Q: The target is a Bacteroides peptidase: MSRDIIIVEDGKEKVVFHFAIFCELLKECIAKYGNIHMEQAELLVKRASFFIFRDINSFTGVVYFSHERSFHWAMIILYGNNYWHTHPEYATIPKDYDAWETMFLARYHLSDCYEFETKE

The starting design is an 84-residue minibinder: MSEKLEELFEELKKKYGKKIEELVEELIDEGVSPKSLIFKAVRKIFRSHFPFAYYDLEDRRDIIVILEIIILEIYEEELKKRKR

In silico complex, binder last:
């Protein structure tokens, strides 16, 4: 993993994307909600970082990967693009997910994997 | 802009334009930067107004680009109104 943090700059604005923590969130999400052993979840996310998350170093990429909850990206990694056609049980966000994600991020002292900064 | 994208632009603007305007006004009031505003607005629109399965994944990049254009237009117009 050569990308622990990805910095995206556009004019006077800067987005700090905590990519390593985002990947850990995906692994734990797959294991918890997908009932997958953590070892397998680690393999799936590692492969996704090579094939799915290749072009995340732009503002458009940040908006794209952030527009849905990480739960949906976890299910895409596990079951593929548009997974709700074959796994409709995962189309609805679990009721405990938002609380679970908040607790996960709090362990890293974050409220979101994306932080916006304005530079002078 | 392609004919298909222009049709989607008009559809989204007609269906969601007022909701987007209200959201942009709220975000301006929060004092967030323009890029943060776009980021938050797109996220809110998808999570609040689009059922998750409504758009297949391959269409979402175009939809996001169109939403960003609509949001920016509304943002610039609202700033002009506030300068009066």
């Amino acid at each position: 993993m050569s990308r622990d943090i990805i910095i995206v700059e556009d004019g006077k604005e800067k987005v700090v994307f905590h990519f390593a923590i985002f990947c850990e969130l995906l692994k734990e999400c797959i294991a918890k909600y997908g009932n997958i052993h953590m070892e397998q979840a680690e393999l799936l996310v590692k492969r996704a970082s090579f094939f799915i998350f290749r072009d995340i170093n732009s503002f458009t990429g940040v908006v794209y990967f952030s527009h849905e909850r990480s739960f949906h990206w976890a299910m895409i990694i596990l079951y593929g693009n548009n997974y709700w056609h074959t796994h409709p049980e995962y189309a609805t966000i679990p009721k405990d997910y938002d609380a679970w994600e908040t607790m996960f991020l709090a362990r890293y002292h974050l409220s979101d994997c994306y932080e916006f900064e304005t530079k002078e | 802009m392609s004919e298909k994208l222009e049709e989607l632009f008009e559809e989204l603007k007609k269906k969601y334009g007022k909701k987007i305007e209200e959201l942009v006004e709220e975000l301006i009031d929060e004092g967030v930067s323009p890029k943060s505003l776009i980021f938050k607005a797109v996220r809110k629109i998808f999570r609040s107004h689009f059922p998750f399965a409504y758009y297949d994944l391959e269409d979402r990049r175009d939809i996001i680009v169109i939403l960003e254009i609509i949001i920016l237009e509304i943002y610039e117009e609202e700033l002009k109104k506030r300068k009066r």

How does it sit?

A: Its second helix runs from target D10 and E13 across F59 and F116 to S66. The following loop lies against target W84, and the third helix meets target Y64 and H67. All structures here are model-generated, and the binding effects are predicted from them, not measured.

Q: Is the design with K35E and D56Y a stronger or weaker binder than the start?

A: Far weaker, as predicted, with no reliable placement on the target. Binder K35 had a salt bridge to target D10, and binder D56 a hydrogen bond to target H85. Glutamate may be repelled by target D10 and E13, though either change could be responsible. Neither is kept.

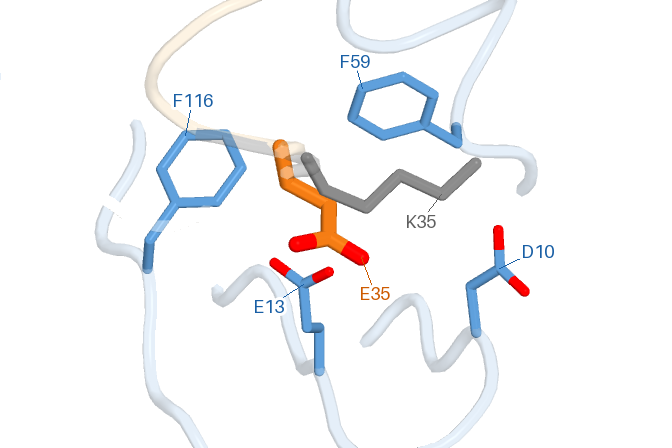
K35E is overlaid on the earlier pose near target D10, E13 and F59, with the old side chain gray, the new orange and target residues blue. Throughout, dashed lines are the polar contacts of just the one model drawn; the discussion ignores those that don't recur across predictions.

Q: How does R61Y alter the interaction?

A: The predicted interaction is enhanced, making this the running best. On the third helix, arginine rested against target Y64. Tyrosine keeps that contact, reaches target T60 and hydrogen-bonds to target D55, so a ring with a polar tip seems to suit this spot. Binder E68 also gains a hydrogen bond to target T60, and binder I64 meets target V63.

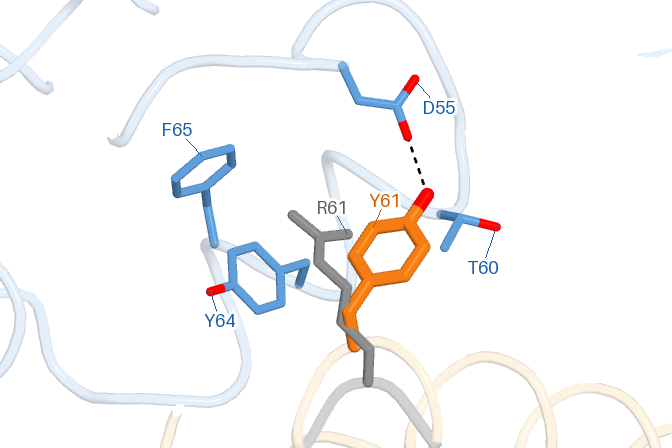
R61Y is shown with target D55, T60 and Y64.

Q: Is the design with S33G and F39L better, worse or the same as the running best?

A: About the same in the model, so it is not adopted. Glycine gives up the loop serine's hydrogen bond to target E13. Leucine keeps target S66 and F116 but loses F59, V62 and Y114. The contacts don't explain why this costs so little.

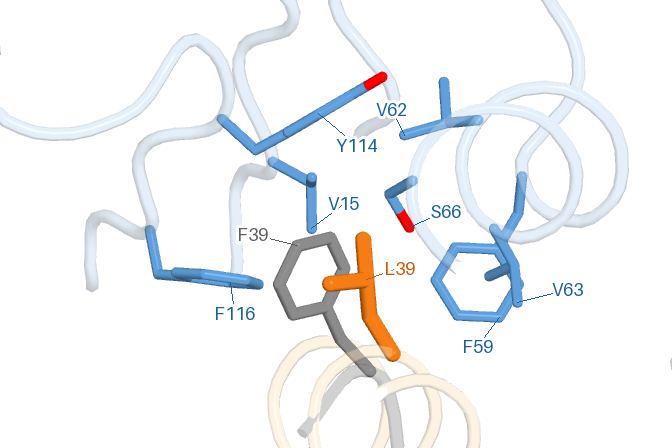
F39L is shown among target F59, V62, S66, Y114 and F116.

Q: What is your best estimate for K35M, R47L and R60Y: do they strengthen, weaken or preserve binding?

A: They weaken it greatly, by this prediction, and no dependable pose emerges. Binder R47 had hydrogen-bonded to the target backbone from S66 to E68, binder R60 had paired with target E68, and binder K35 had lain against target E13. Losing the arginines' polar bonds is a plausible cause, but no change is isolated.

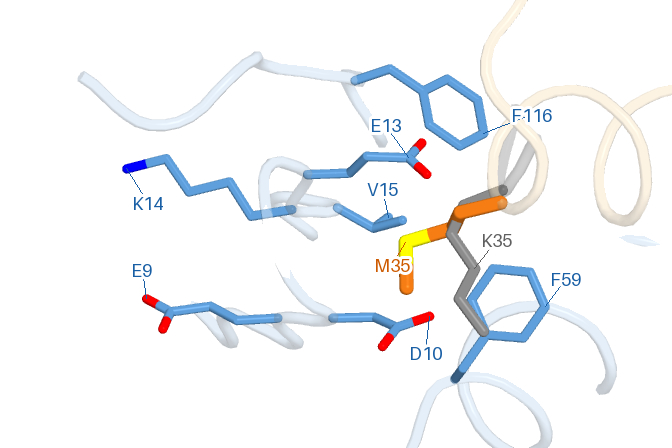
K35M is shown near target D10, E13, F59 and F116.

Q: Is the binder worse after F39E than the running best?

A: Yes, it is predicted to bind far worse, with no convincing fit. The phenylalanine sat among target F59, V62, Y114 and F116. Burying a charge in that largely hydrophobic patch probably costs too much.

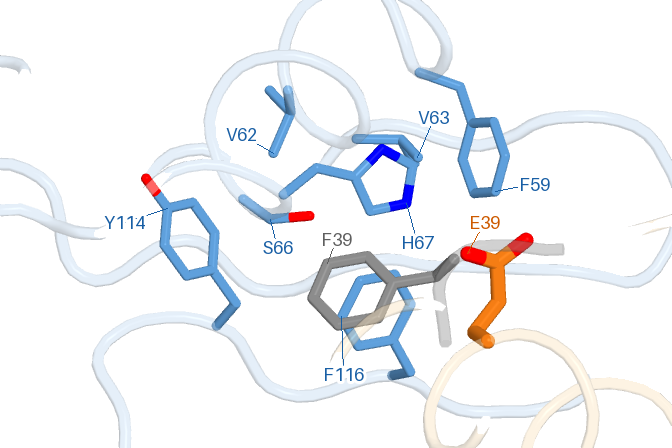
F39E is shown with target F59, V62, Y114 and F116.

Q: What do R60K and E68K do to the binder's affinity?

A: They sharply lower predicted affinity and leave the pose uncertain. Binder R60 had bonded to target H67 and E68, and lysine keeps its charge but lacks its branched hydrogen-bonding head. Binder E68, which bonded to target T60, has its charge reversed. Either could matter.

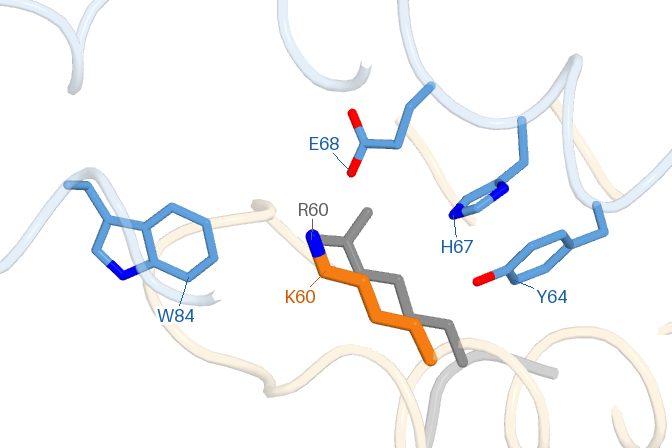
R60K is overlaid on the earlier pose beside target H67 and E68.

Q: Is the Y61Q design stronger or weaker than the running best?

A: Weaker, by prediction. Glutamine only grazes target Y64 and loses tyrosine's contacts with target D55 and T60, while binder E68 also lets go of T60. This suggests that polarity alone cannot replace the ring, and Y61 stays.

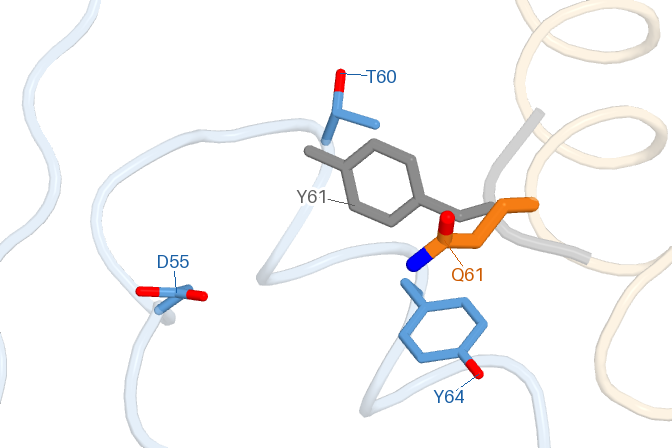
Y61Q is shown with target D55, T60 and Y64.

Q: How do R43P and E68K alter the interaction?

A: The modelled interaction is greatly diminished, with no trustworthy pose. Binder R43 had linked target D112 and the backbone of target S66. Proline can make neither bond and may distort the second helix. E68K, which replaces a partner of target T60, again comes with another change, so its share is unknown.

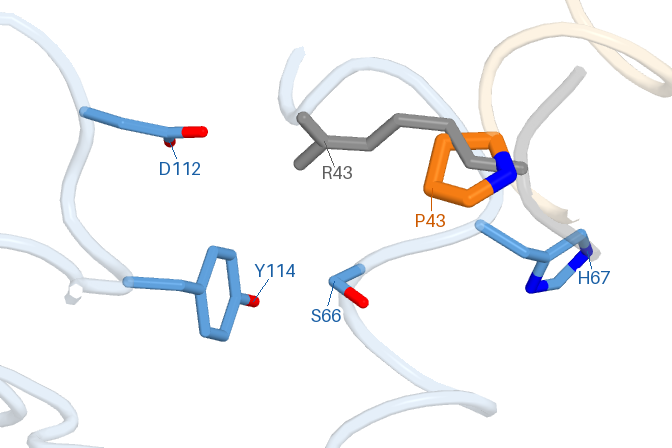
R43P is shown near target S66 and D112.

Q: Is the design with S33D, F52E and I64F better, worse or the same?

A: Far worse in the prediction, and it sits differently. Binder S33 had touched target E13, binder F52 the rings of target H72, Y83 and W84, and binder I64 target V63, Y64 and H67. None of the replacements holds a steady contact. A charge facing that aromatic cluster is one possible cause.

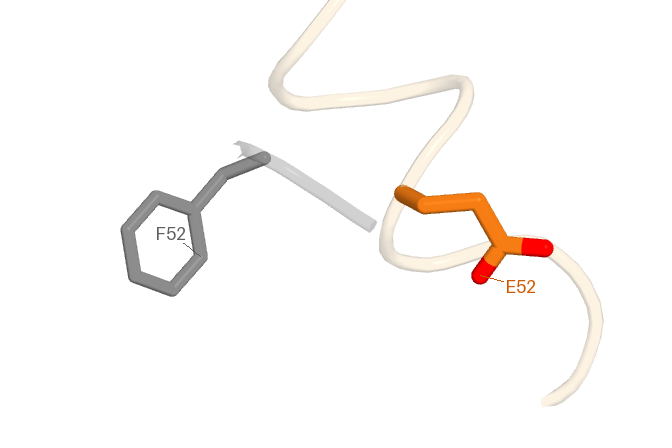
F52E is shown with the old binder overlaid on the new pose and no target residue close enough to draw.

Q: Would you expect S33P and Y61I to strengthen, weaken or preserve binding?

A: They are expected to weaken it greatly. Proline still touches target E13 but loses the hydrogen bond, and isoleucine keeps only target Y64 of tyrosine's partners. Binder I38 also parts from target F59, and binder I64 from target V63. New bonds from binder S36 to target E13 apparently cannot compensate.

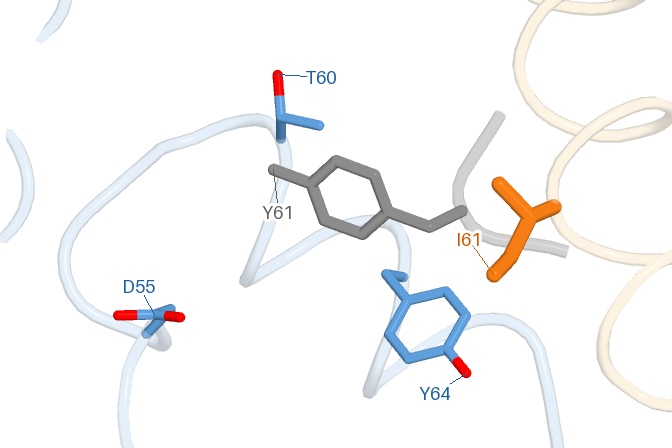
Y61I is shown with target D55, T60 and Y64.

Q: Is the binder worse after F39L alone?

A: No, predicted binding is about the same, and F39 stays. Leucine touches target V63 and F116 instead of spanning the ring's wider patch, while binder R43 settles against target S66 and H67. Set beside F39E, this suggests that hydrophobicity matters more here than aromaticity.

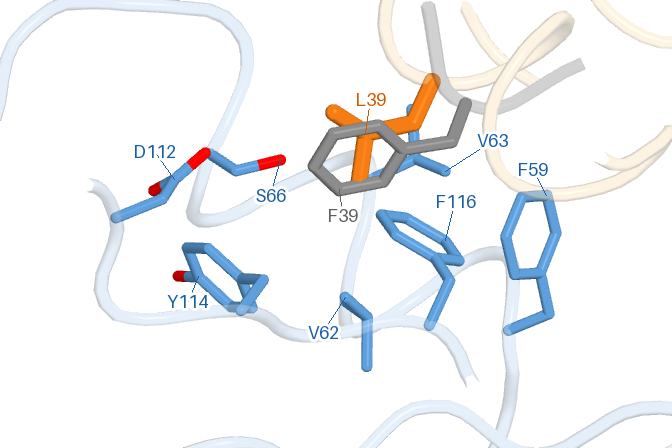
F39L is shown with target F59, V63, S66 and F116.

Q: What do S33G, P34K and S36E do to affinity?

A: They raise predicted affinity, and all three join the running best. At the start of the second helix, glycine drops serine's hydrogen bond to target E13, but binder K34 makes a backbone bond there, where proline hardly made contact. Binder E36 still touches target F116, and binder F39 gains target V63. Replacing proline frees a backbone NH, which may help, though no change can claim the gain alone.

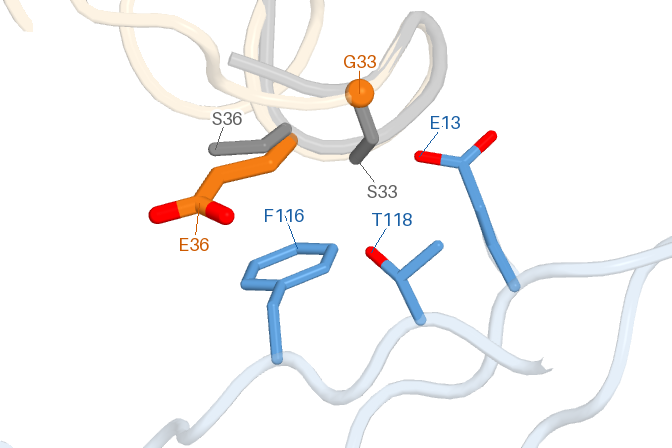
S36E and S33G are shown near target E13 and F116.

Q: Is the design with R43L, F52W and E68L stronger or weaker than the running best?

A: Far weaker, as computed. Tryptophan adds hydrogen bonds to target H72 and Y83. However, binder L43 trades arginine's bonds to target S66 and D112 for simple packing, binder L68 touches target T60 without the hydrogen bond, and binder R47 releases the backbone of target E68. Those polar losses may outweigh anything tryptophan offers.

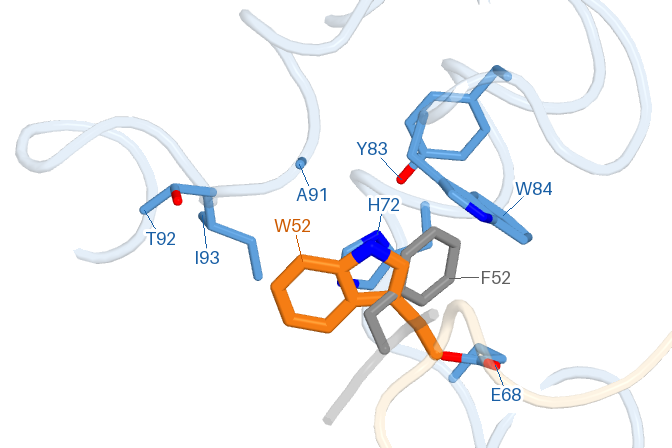
F52W is shown among target E68, H72, Y83 and W84.

Q: How do I64V and I69K alter the interaction?

A: They leave the predicted interaction essentially unaltered and are not kept. The smaller valine loses target H67 but retains V63 and Y64, which seems sufficient. Binder position 69 has no lasting target contact before or after.

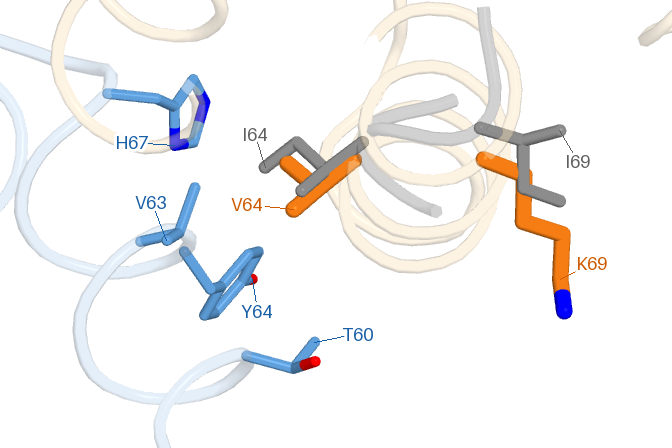
I64V and I69K are shown with target V63, Y64 and H67.

Q: Is K34L better, worse or the same as the running best?

A: About the same in the model, so K34 stays. Leucine makes the same backbone hydrogen bond to target E13, suggesting that the main chain matters more here than the charge.

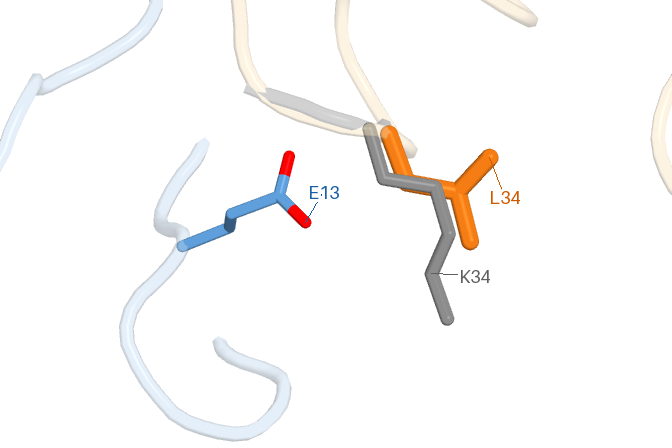
K34L is shown beside target E13.

Q: By your best estimate, do K35L and Y54A strengthen, weaken or preserve binding?

A: They strengthen it, by this prediction, and both are kept. Leucine gives up lysine's salt bridge to target D10, but still touches target D10, E13 and F59, keeps the backbone bond and adds target F116. Binder loop position 54 makes no steady contact either way. Better hydrophobic packing is a plausible reason, though an indirect effect of Y54A cannot be excluded.

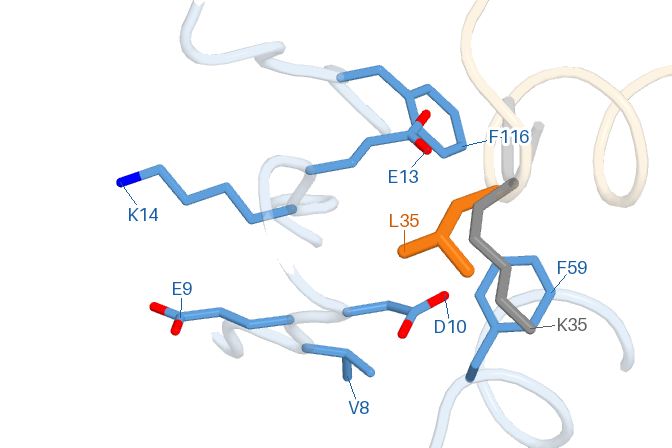
K35L is shown with target D10, E13, F59 and F116.

Q: Which design is best overall?

A: The one carrying S33G, P34K, K35L, S36E, Y54A and R61Y, which has a confidently modelled interface and is predicted to bind far better than the start: MSEKLEELFEELKKKYGKKIEELVEELIDEGVGKLELIFKAVRKIFRSHFPFAAYDLEDRYDIIVILEIIILEIYEEELKKRKR

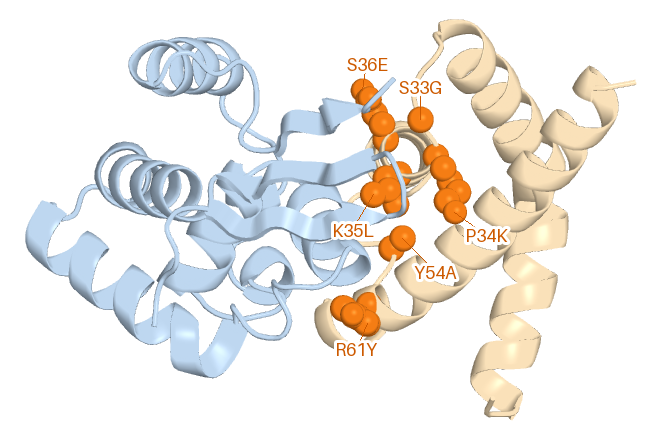
The final complex shows the target in pale blue and the binder in pale orange, with side chains that differ from the start as orange spheres.

Q: What does this target want from a binder?

A: The predictions favor hydrophobic side chains at binder positions 35 and 39, against target F59 and F116, and a backbone at binder 34 free to bond with target E13. Tyrosine is preferred at binder 61, spanning target D55, T60 and Y64, while isoleucine or valine serves at binder 64.

The favored designs also keep binder R43, R47 and R60 for polar bonds to target S66 through E68 and D112, binder F52 against target H72 and W84, and binder E68 bonded to target T60. That evidence is less direct, because these positions change only alongside others.

The clearest things to avoid are a negative charge at binder 39 and losing the tyrosine at binder 61. More tentatively, the predictions disfavor acids at binder 35 or 52, proline within the second helix, and replacing those three arginines or binder E68.